The starting design is a 72-residue minibinder with this sequence: MTREERIELLNEEIEELKEKLRKAKAVLRRLKRDGNASKEEIRFIRKIIRRITTKIKILILYRLAVRLSRNQ

Its target is a DUF1934 domain-containing protein from Bacillaceae: MSAQIPVKVKVKTVINKEPFELTAFGRYSEKGDSTYLQYDEMMPEGTIHTTIKLKNGEVVILRKGAVDMRLHFITNKKTPGTFNTELGLMLTEADTKKVAIGEGQVEIHYDLDIQGSYAGTYHMNIQYEEVSE

Folding the sequences together gives this model.
């Protein structure tokens, strides 16, 4: 694992045409061929620890804490995922149309199914840049 | 509408659906106990249960997006 570099992370997500945006401060690191973005969000329900892993044109988003979920994105593939809720564990399927990884930017387009039912179309743009303390 | 107001409305909708789910599950339990319910009646209530459950799950995912957003 390389030294962890402080970064500002901005995630813009369009769900079915509705835009959502979050900004967080976290850490960037590299290990082998993998890049890791890690940040925390403080919620009234508790802290969410988010890890975004980039490797070989694929993206994994892992959240733990107040929310437990795992999504895996591979261009032109359907991949299983999990989301732990108050109704129990949900099995998800991401049907990914596009993953584009660039310098300081990741773009992901996918349809999400929950237990075989369409749950929405997602366009996610993740931007990160090094920050001074 | 503020992010907090949106979350409150979503929570209310989720709780209403959870109540409907509880009632539908109670109906299913009664139908199975009575022994006179047709296979079609049981299949119908199971379909309703599945539809309500799926809707709640979709709303929970949407609520997460709202909770994490800084733009409302």
């Amino acid at each position: 694992m390389s030294a962890q570099i402080p970064v500002k992370v901005k995630v813009k997500t369009v769900i079915n045409k509705e835009p959502f945006e979050l900004t967080a401060f976290g850490r960037y690191s590299e290990k082998g061929d993998s890049t890791y973005l890690q940040y925390d969000e403080m919620m009234p329900e508790g802290t969410i620890h988010t890890t975004i892993k980039l490797k070989n044109g694929e993206v994994v988003i892992l959240r733990k804490g107040a929310v437990d979920m795992r999504l895996h994105f591979i261009t032109n593939k359907k991949t299983p995922g999990t989301f732990n809720t108050e109704l129990g564990l949900m099995l998800t399927e991401a049907d990914t149309k596009k993953v584009a990884i660039g310098e300081g930017q990741v773009e992901i387009h996918y349809d999400l199914d929950i237990q075989g039912s369409y749950a929405g179309t997602y366009h996610m743009n993740i931007q990160y840049e090094e920050v001074s303390e | 509408m503020t992010r907090e107001e949106r979350i409150e409305l979503l929570n209310e909708e989720i709780e209403e659906l959870k109540e409907k789910l509880r009632k539908a599950k109670a109906v299913l339990r009664r139908l199975k106990r009575d022994g006179n319910a047709s296979k079609e009646e049981i299949r119908f209530i199971r379909k309703i249960i599945r539809r309500i459950t799926t809707k709640i799950k979709i709303l929970i995912l949407y609520r997460l997006a709202v909770r994490l957003s800084r733009n409302q």

All structures and binding effects here are model predictions, and experiments might show something different.

The binder lays its second helix across the target's strands. Binder I60, L61 and L64 gather around target F83, while Y62, A65 and V66 meet target F20. The loop after this helix hydrogen-bonds to the backbone of target E21. Salt bridges join binder R6 to target E18, R67 to target E45, and K18 and R63 to target E86. This is the first working design, and it is replaced only when a variant improves on it.

## R6N/R67D/S69A

Is R6N/R67D/S69A predicted to bind at least as well as the working design? No, it falls short. The binder gives up the arginines that pair with target E18 and E45, and D67 may repel E45. The variant has no reliable placement, so this explanation is an inference.

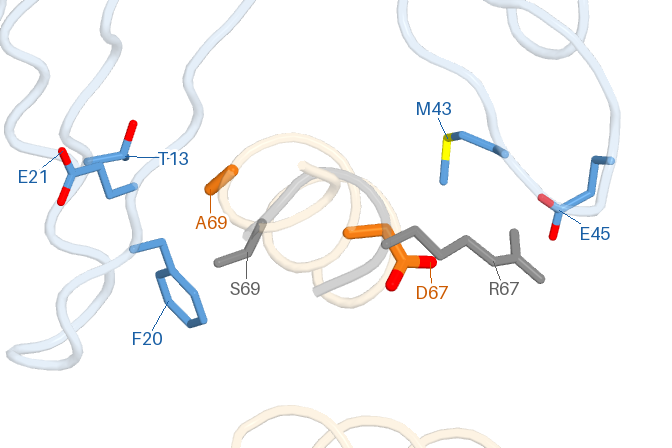
Binder S69A and R67D near target F20, E21, M43 and E45, with old side chains gray, new ones orange and target residues blue. Throughout, dashed lines are the polar contacts of just the one model drawn; the description keeps to bonds found in a majority of the models.

## I56Y/L61F/N71D

Is I56Y/L61F/N71D a stronger binder in the model? No, weaker. Binder I56 rests on target L87, and L61 against target F83, M90 and I114. Aromatic rings may be too bulky here, though their contacts are uncertain.

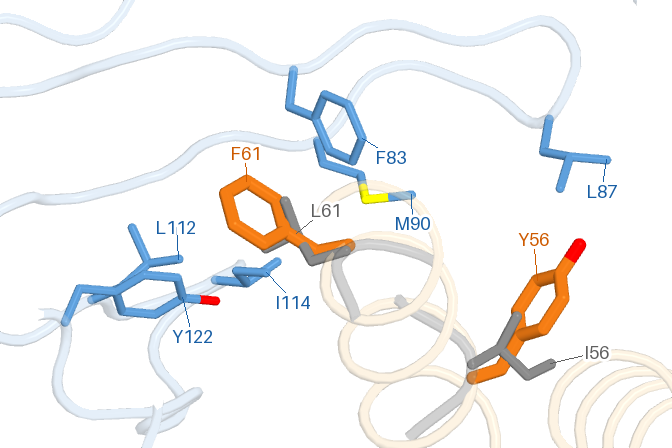
Binder L61F and I56Y near target F83, L87, M90 and I114.

## A65H/S69N

For predicted binding, is A65H/S69N an improvement or a regression? An improvement. Binder A65 touches only target F20, whereas H65 also reaches target I15 and Y122. N69 keeps the serine's contacts with target F20 and the E21 backbone. The histidine ring plausibly fills spare room, although neither substitution is tested alone. Both carry forward.

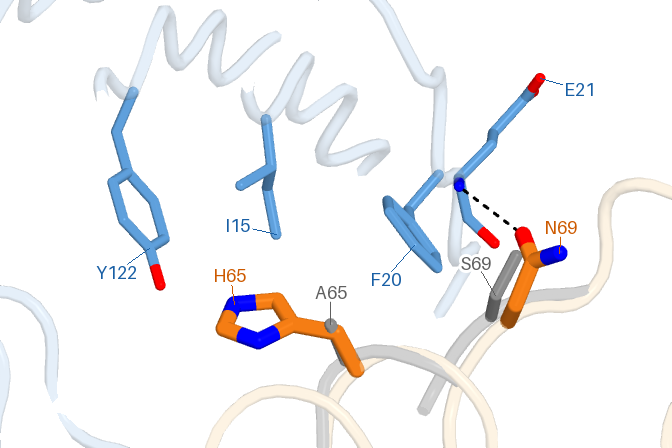
Binder A65H and S69N near target I15, F20, E21 and Y122.

## K57L/R63F/V66R

Should we expect K57L/R63F/V66R to bind better or worse than the working design? Far worse, and no dependable pose emerges. Losing the binder's R63 salt bridge to target E86 may contribute, as may putting a charge beside target F20 at binder position 66.

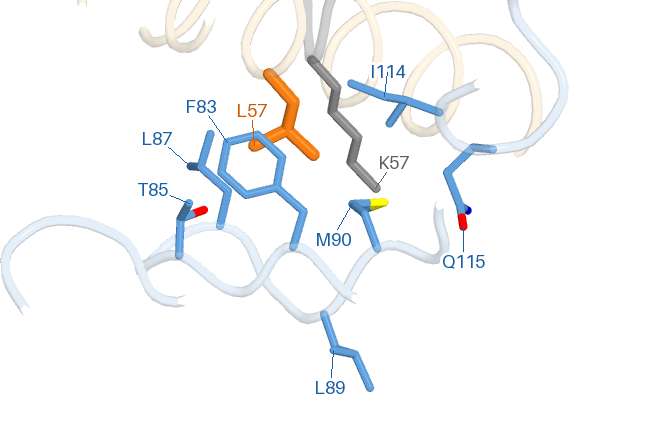
Binder K57L near target L87, M90 and I114.

## H65Q/R67I

Does H65Q/R67I at least match the working design's predicted binding? No, it falls far below it. Its contacts are unresolved, but it removes both the ring lying against target I15, F20 and Y122 and the charge paired with target E45.

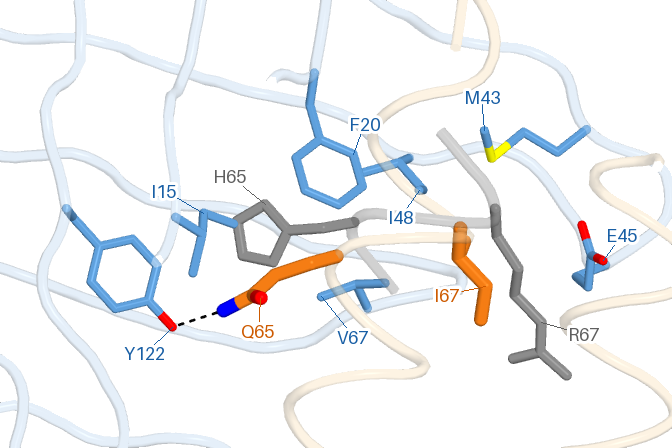
Binder H65Q and R67I near target I15, F20, E45 and Y122.

## I60V/V66I

Does I60V/V66I strengthen modelled binding? No, it weakens it and leaves the pose uncertain. Valine shortens the binder side chain that meets target F83, T85 and E86, while isoleucine enlarges the one on target F20. Either could disturb a close fit.

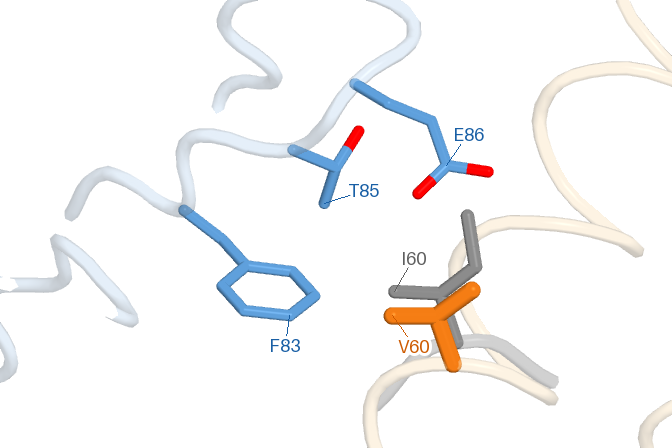
Binder I60V near target F83, T85 and E86.

## R6A/Y62F/L68I

Is R6A/Y62F/L68I a step forward or back in computed binding? A large step back, with no trustworthy placement. The binder loses the charge and the hydroxyl that engage target E18. It also reshapes the side chain lying against target E41, M43 and I48.

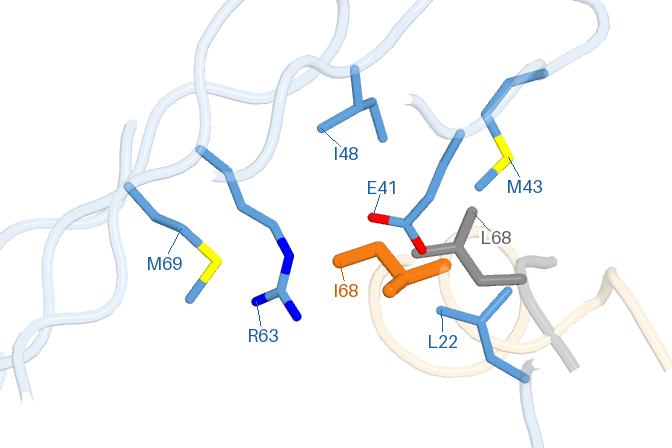
Binder L68I near target E41, M43 and I48.

## I60V/V66L

Would I60V/V66L bind better or worse in the model? Far worse. It differs from I60V/V66I only at binder position 66, so alongside V60, leucine appears less suitable than isoleucine. Target F20 may prefer a neighbour that branches near the backbone, but there is no reliable structure to confirm this.

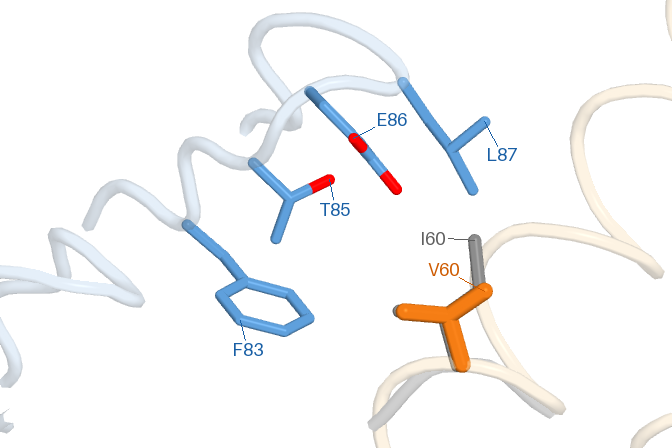
Binder I60V near target F83, T85, E86 and L87.

## R6K/I60L/R70E

Does R6K/I60L/R70E reach the working design's predicted binding? Yes, and surpasses it. Binder E70 keeps the backbone hydrogen bond to target E21 and adds hydrogen bonds to target T23, through both its backbone and side chain. Binder N71 now bonds to target E21, and K6 preserves the salt bridge to target E18.

These gains seem to outweigh the costs: E70 sits near the like charge of target E21, L60 retains only target T85, and binder R63 loses its bridge to target E86. All three substitutions carry forward.

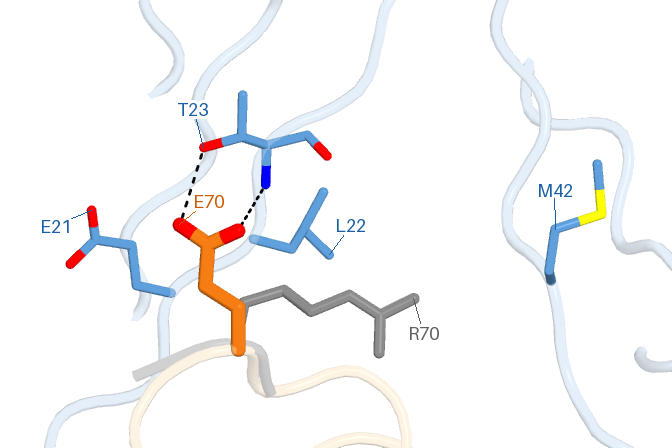
Binder R70E near target E21, L22 and T23.

## I56M/E70R

Is I56M/E70R expected to bind more strongly? No, more weakly. Binder M56 still touches target L87, but R70 keeps only the backbone bond to target E21, and binder N71 loses its hydrogen bond. This supports a role for the glutamate's bonds to target T23, without ruling out a cost from M56.

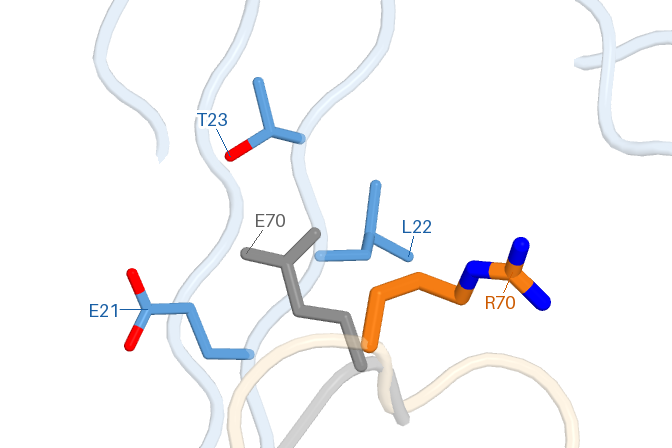
Binder E70R near target E21, L22 and T23.

## Y62F/N69Y

Does Y62F/N69Y improve predicted binding or set it back? It sets it back sharply, and the complex is poorly defined. Binder F62 lacks the hydroxyl that bonds to target E18, and Y69 may crowd the loop against target F20 and E21.

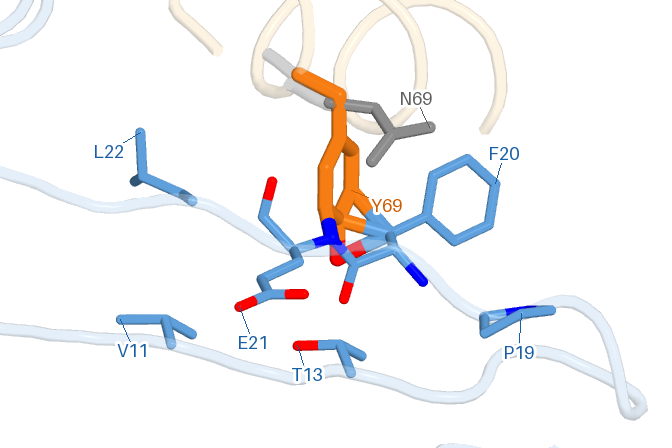
Binder N69Y near target P19, F20 and E21.

## I58P/V66I

Is modelled binding better or worse with I58P/V66I? Far worse. Binder I58 lies against target I114 and A119, and proline probably distorts the helix there. No clear pose shows this, and V66I may share the blame.

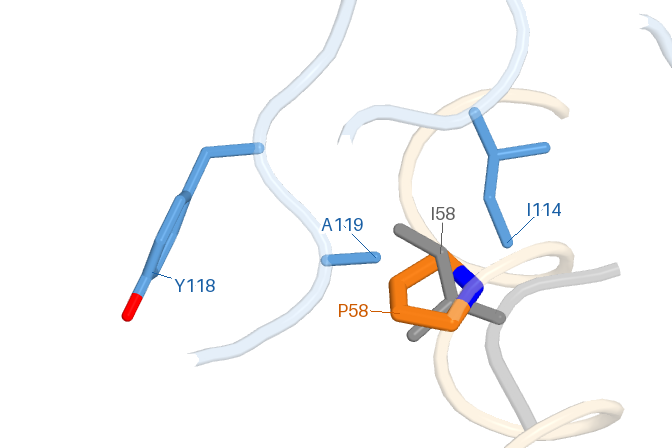
Binder I58P near target I114, Y118 and A119.

## K6Y/L61Q

Can K6Y/L61Q equal the working design in predicted binding? No, it misses by a wide margin. Its placement is uncertain, but tyrosine cannot keep the salt bridge to target E18, and glutamine would bring a polar group against hydrophobic target F83.

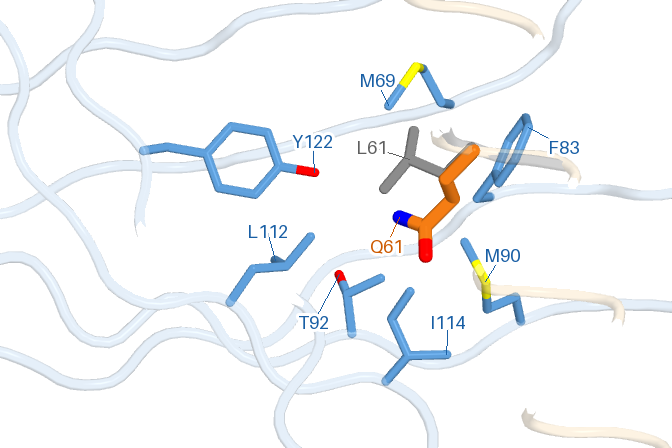
Binder L61Q, laid onto the earlier design's pose, near target M69, F83 and M90.

## K18M/R67W

Is K18M/R67W computed to be a stronger binder? No, weaker. Binder M18 touches target L87, and W67 lies against target M43 and P44, but the salt bridges to target E86 and E45 are gone. The new nonpolar contacts apparently fail to compensate.

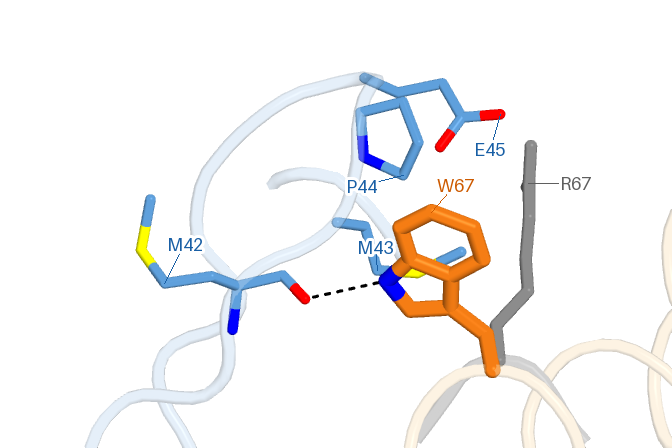
Binder R67W near target M43, P44 and E45.

## H65Y/N69K

Is H65Y/N69K a gain or a loss for predicted binding? A large loss. Tyrosine may overfill the space among target I15, F20 and Y122, or lysine may unsettle the binder loop. Without a dependable structure, the cause stays open.

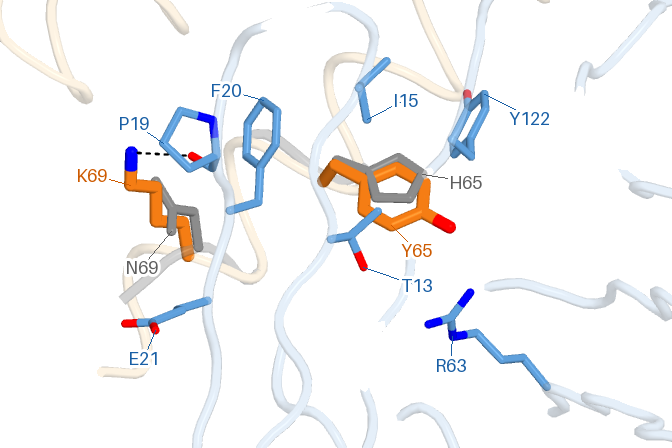
Binder H65Y and N69K near target I15, F20, E21 and Y122.

## I56F/R67H/N71S

Would I56F/R67H/N71S be expected to bind better or worse? Much worse, with no settled pose. Histidine, short and mostly neutral, is unlikely to keep the bridge to target E45. The other substitutions alter the binder's contacts with target L87 and E21, so they may also matter.

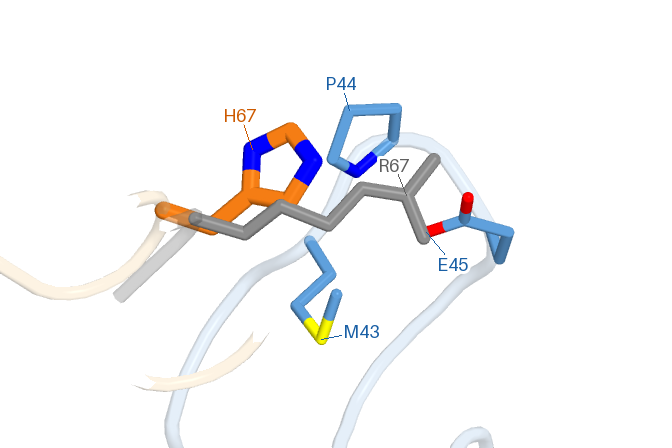
Binder R67H near target M43, P44 and E45.

## K39S/K57A

Does K39S/K57A hold its own against the working design in predicted binding? Yes, and far exceeds it. Binder K57 touches target L87 and M90 and bonds to the backbone of target L89, whereas A57 keeps only M90. However, binder T53 now reaches target L87, L60 reaches target F83, and L61 reaches target M69.

Removing a long, charged side chain may let the helix settle onto this hydrophobic patch. Binder position 39 has no stable target contact before or after, though an indirect effect is possible. Both substitutions carry forward.

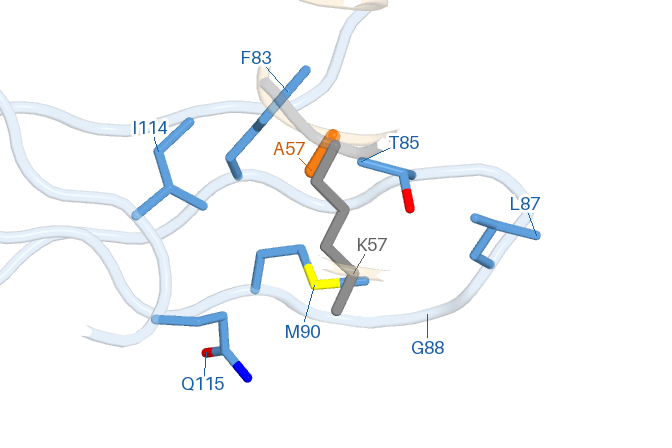
Binder K57A near target F83, L87, M90 and I114.

## K18E/I58R/L61G

Does K18E/I58R/L61G bind more strongly in the model? No, far more weakly. Binder E18 faces target E86 with a like charge in place of a salt bridge. R58 keeps target A119 but loses I114, and G61 loses target M69 and only grazes F83. Repulsion and lost packing probably combine.

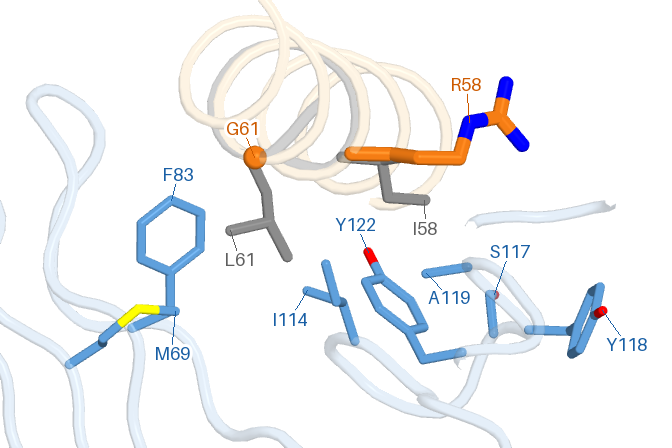
Binder I58R and L61G near target M69, F83, I114 and A119.

## What this target wants

The best design carries R6K/K39S/K57A/I60L/A65H/S69N/R70E and is predicted to bind far better than the start, with a confidently modelled interface. Its sequence is: MTREEKIELLNEEIEELKEKLRKAKAVLRRLKRDGNASSEEIRFIRKIIRRITTKIAILLLYRLHVRLNENQ

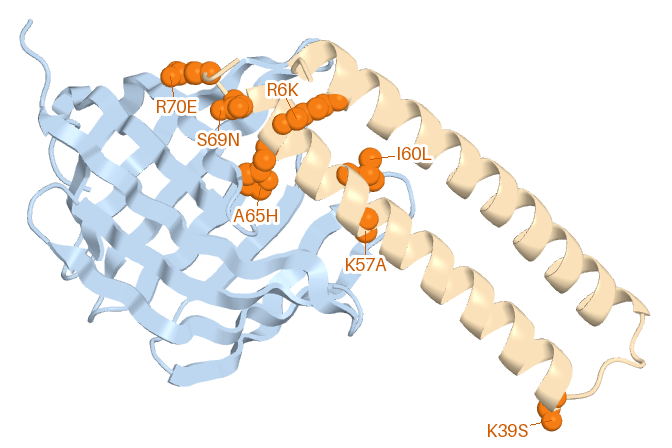
The final complex, with the target pale blue, the binder pale orange and side chains that differ from the start as orange spheres.

The predictions favor aliphatic side chains at binder positions 56, 58, 60 and 61, covering the patch around target F83, L87 and I114, with a small residue at 57. Around target F20, they favor binder Y62, H65 and V66. In the binder loop, N69 and E70 hydrogen-bond along the target strand from E21 to T23. Positive charges at binder positions 6, 18 and 67 pair with target E18, E86 and E45, respectively.

The predictions disfavor removing those charges, putting proline, glycine or polar residues at binder 58 or 61, and adding large aromatic rings at 56, 61, 65 or 69. Because every variant combines substitutions, each of these single-position preferences remains an inference.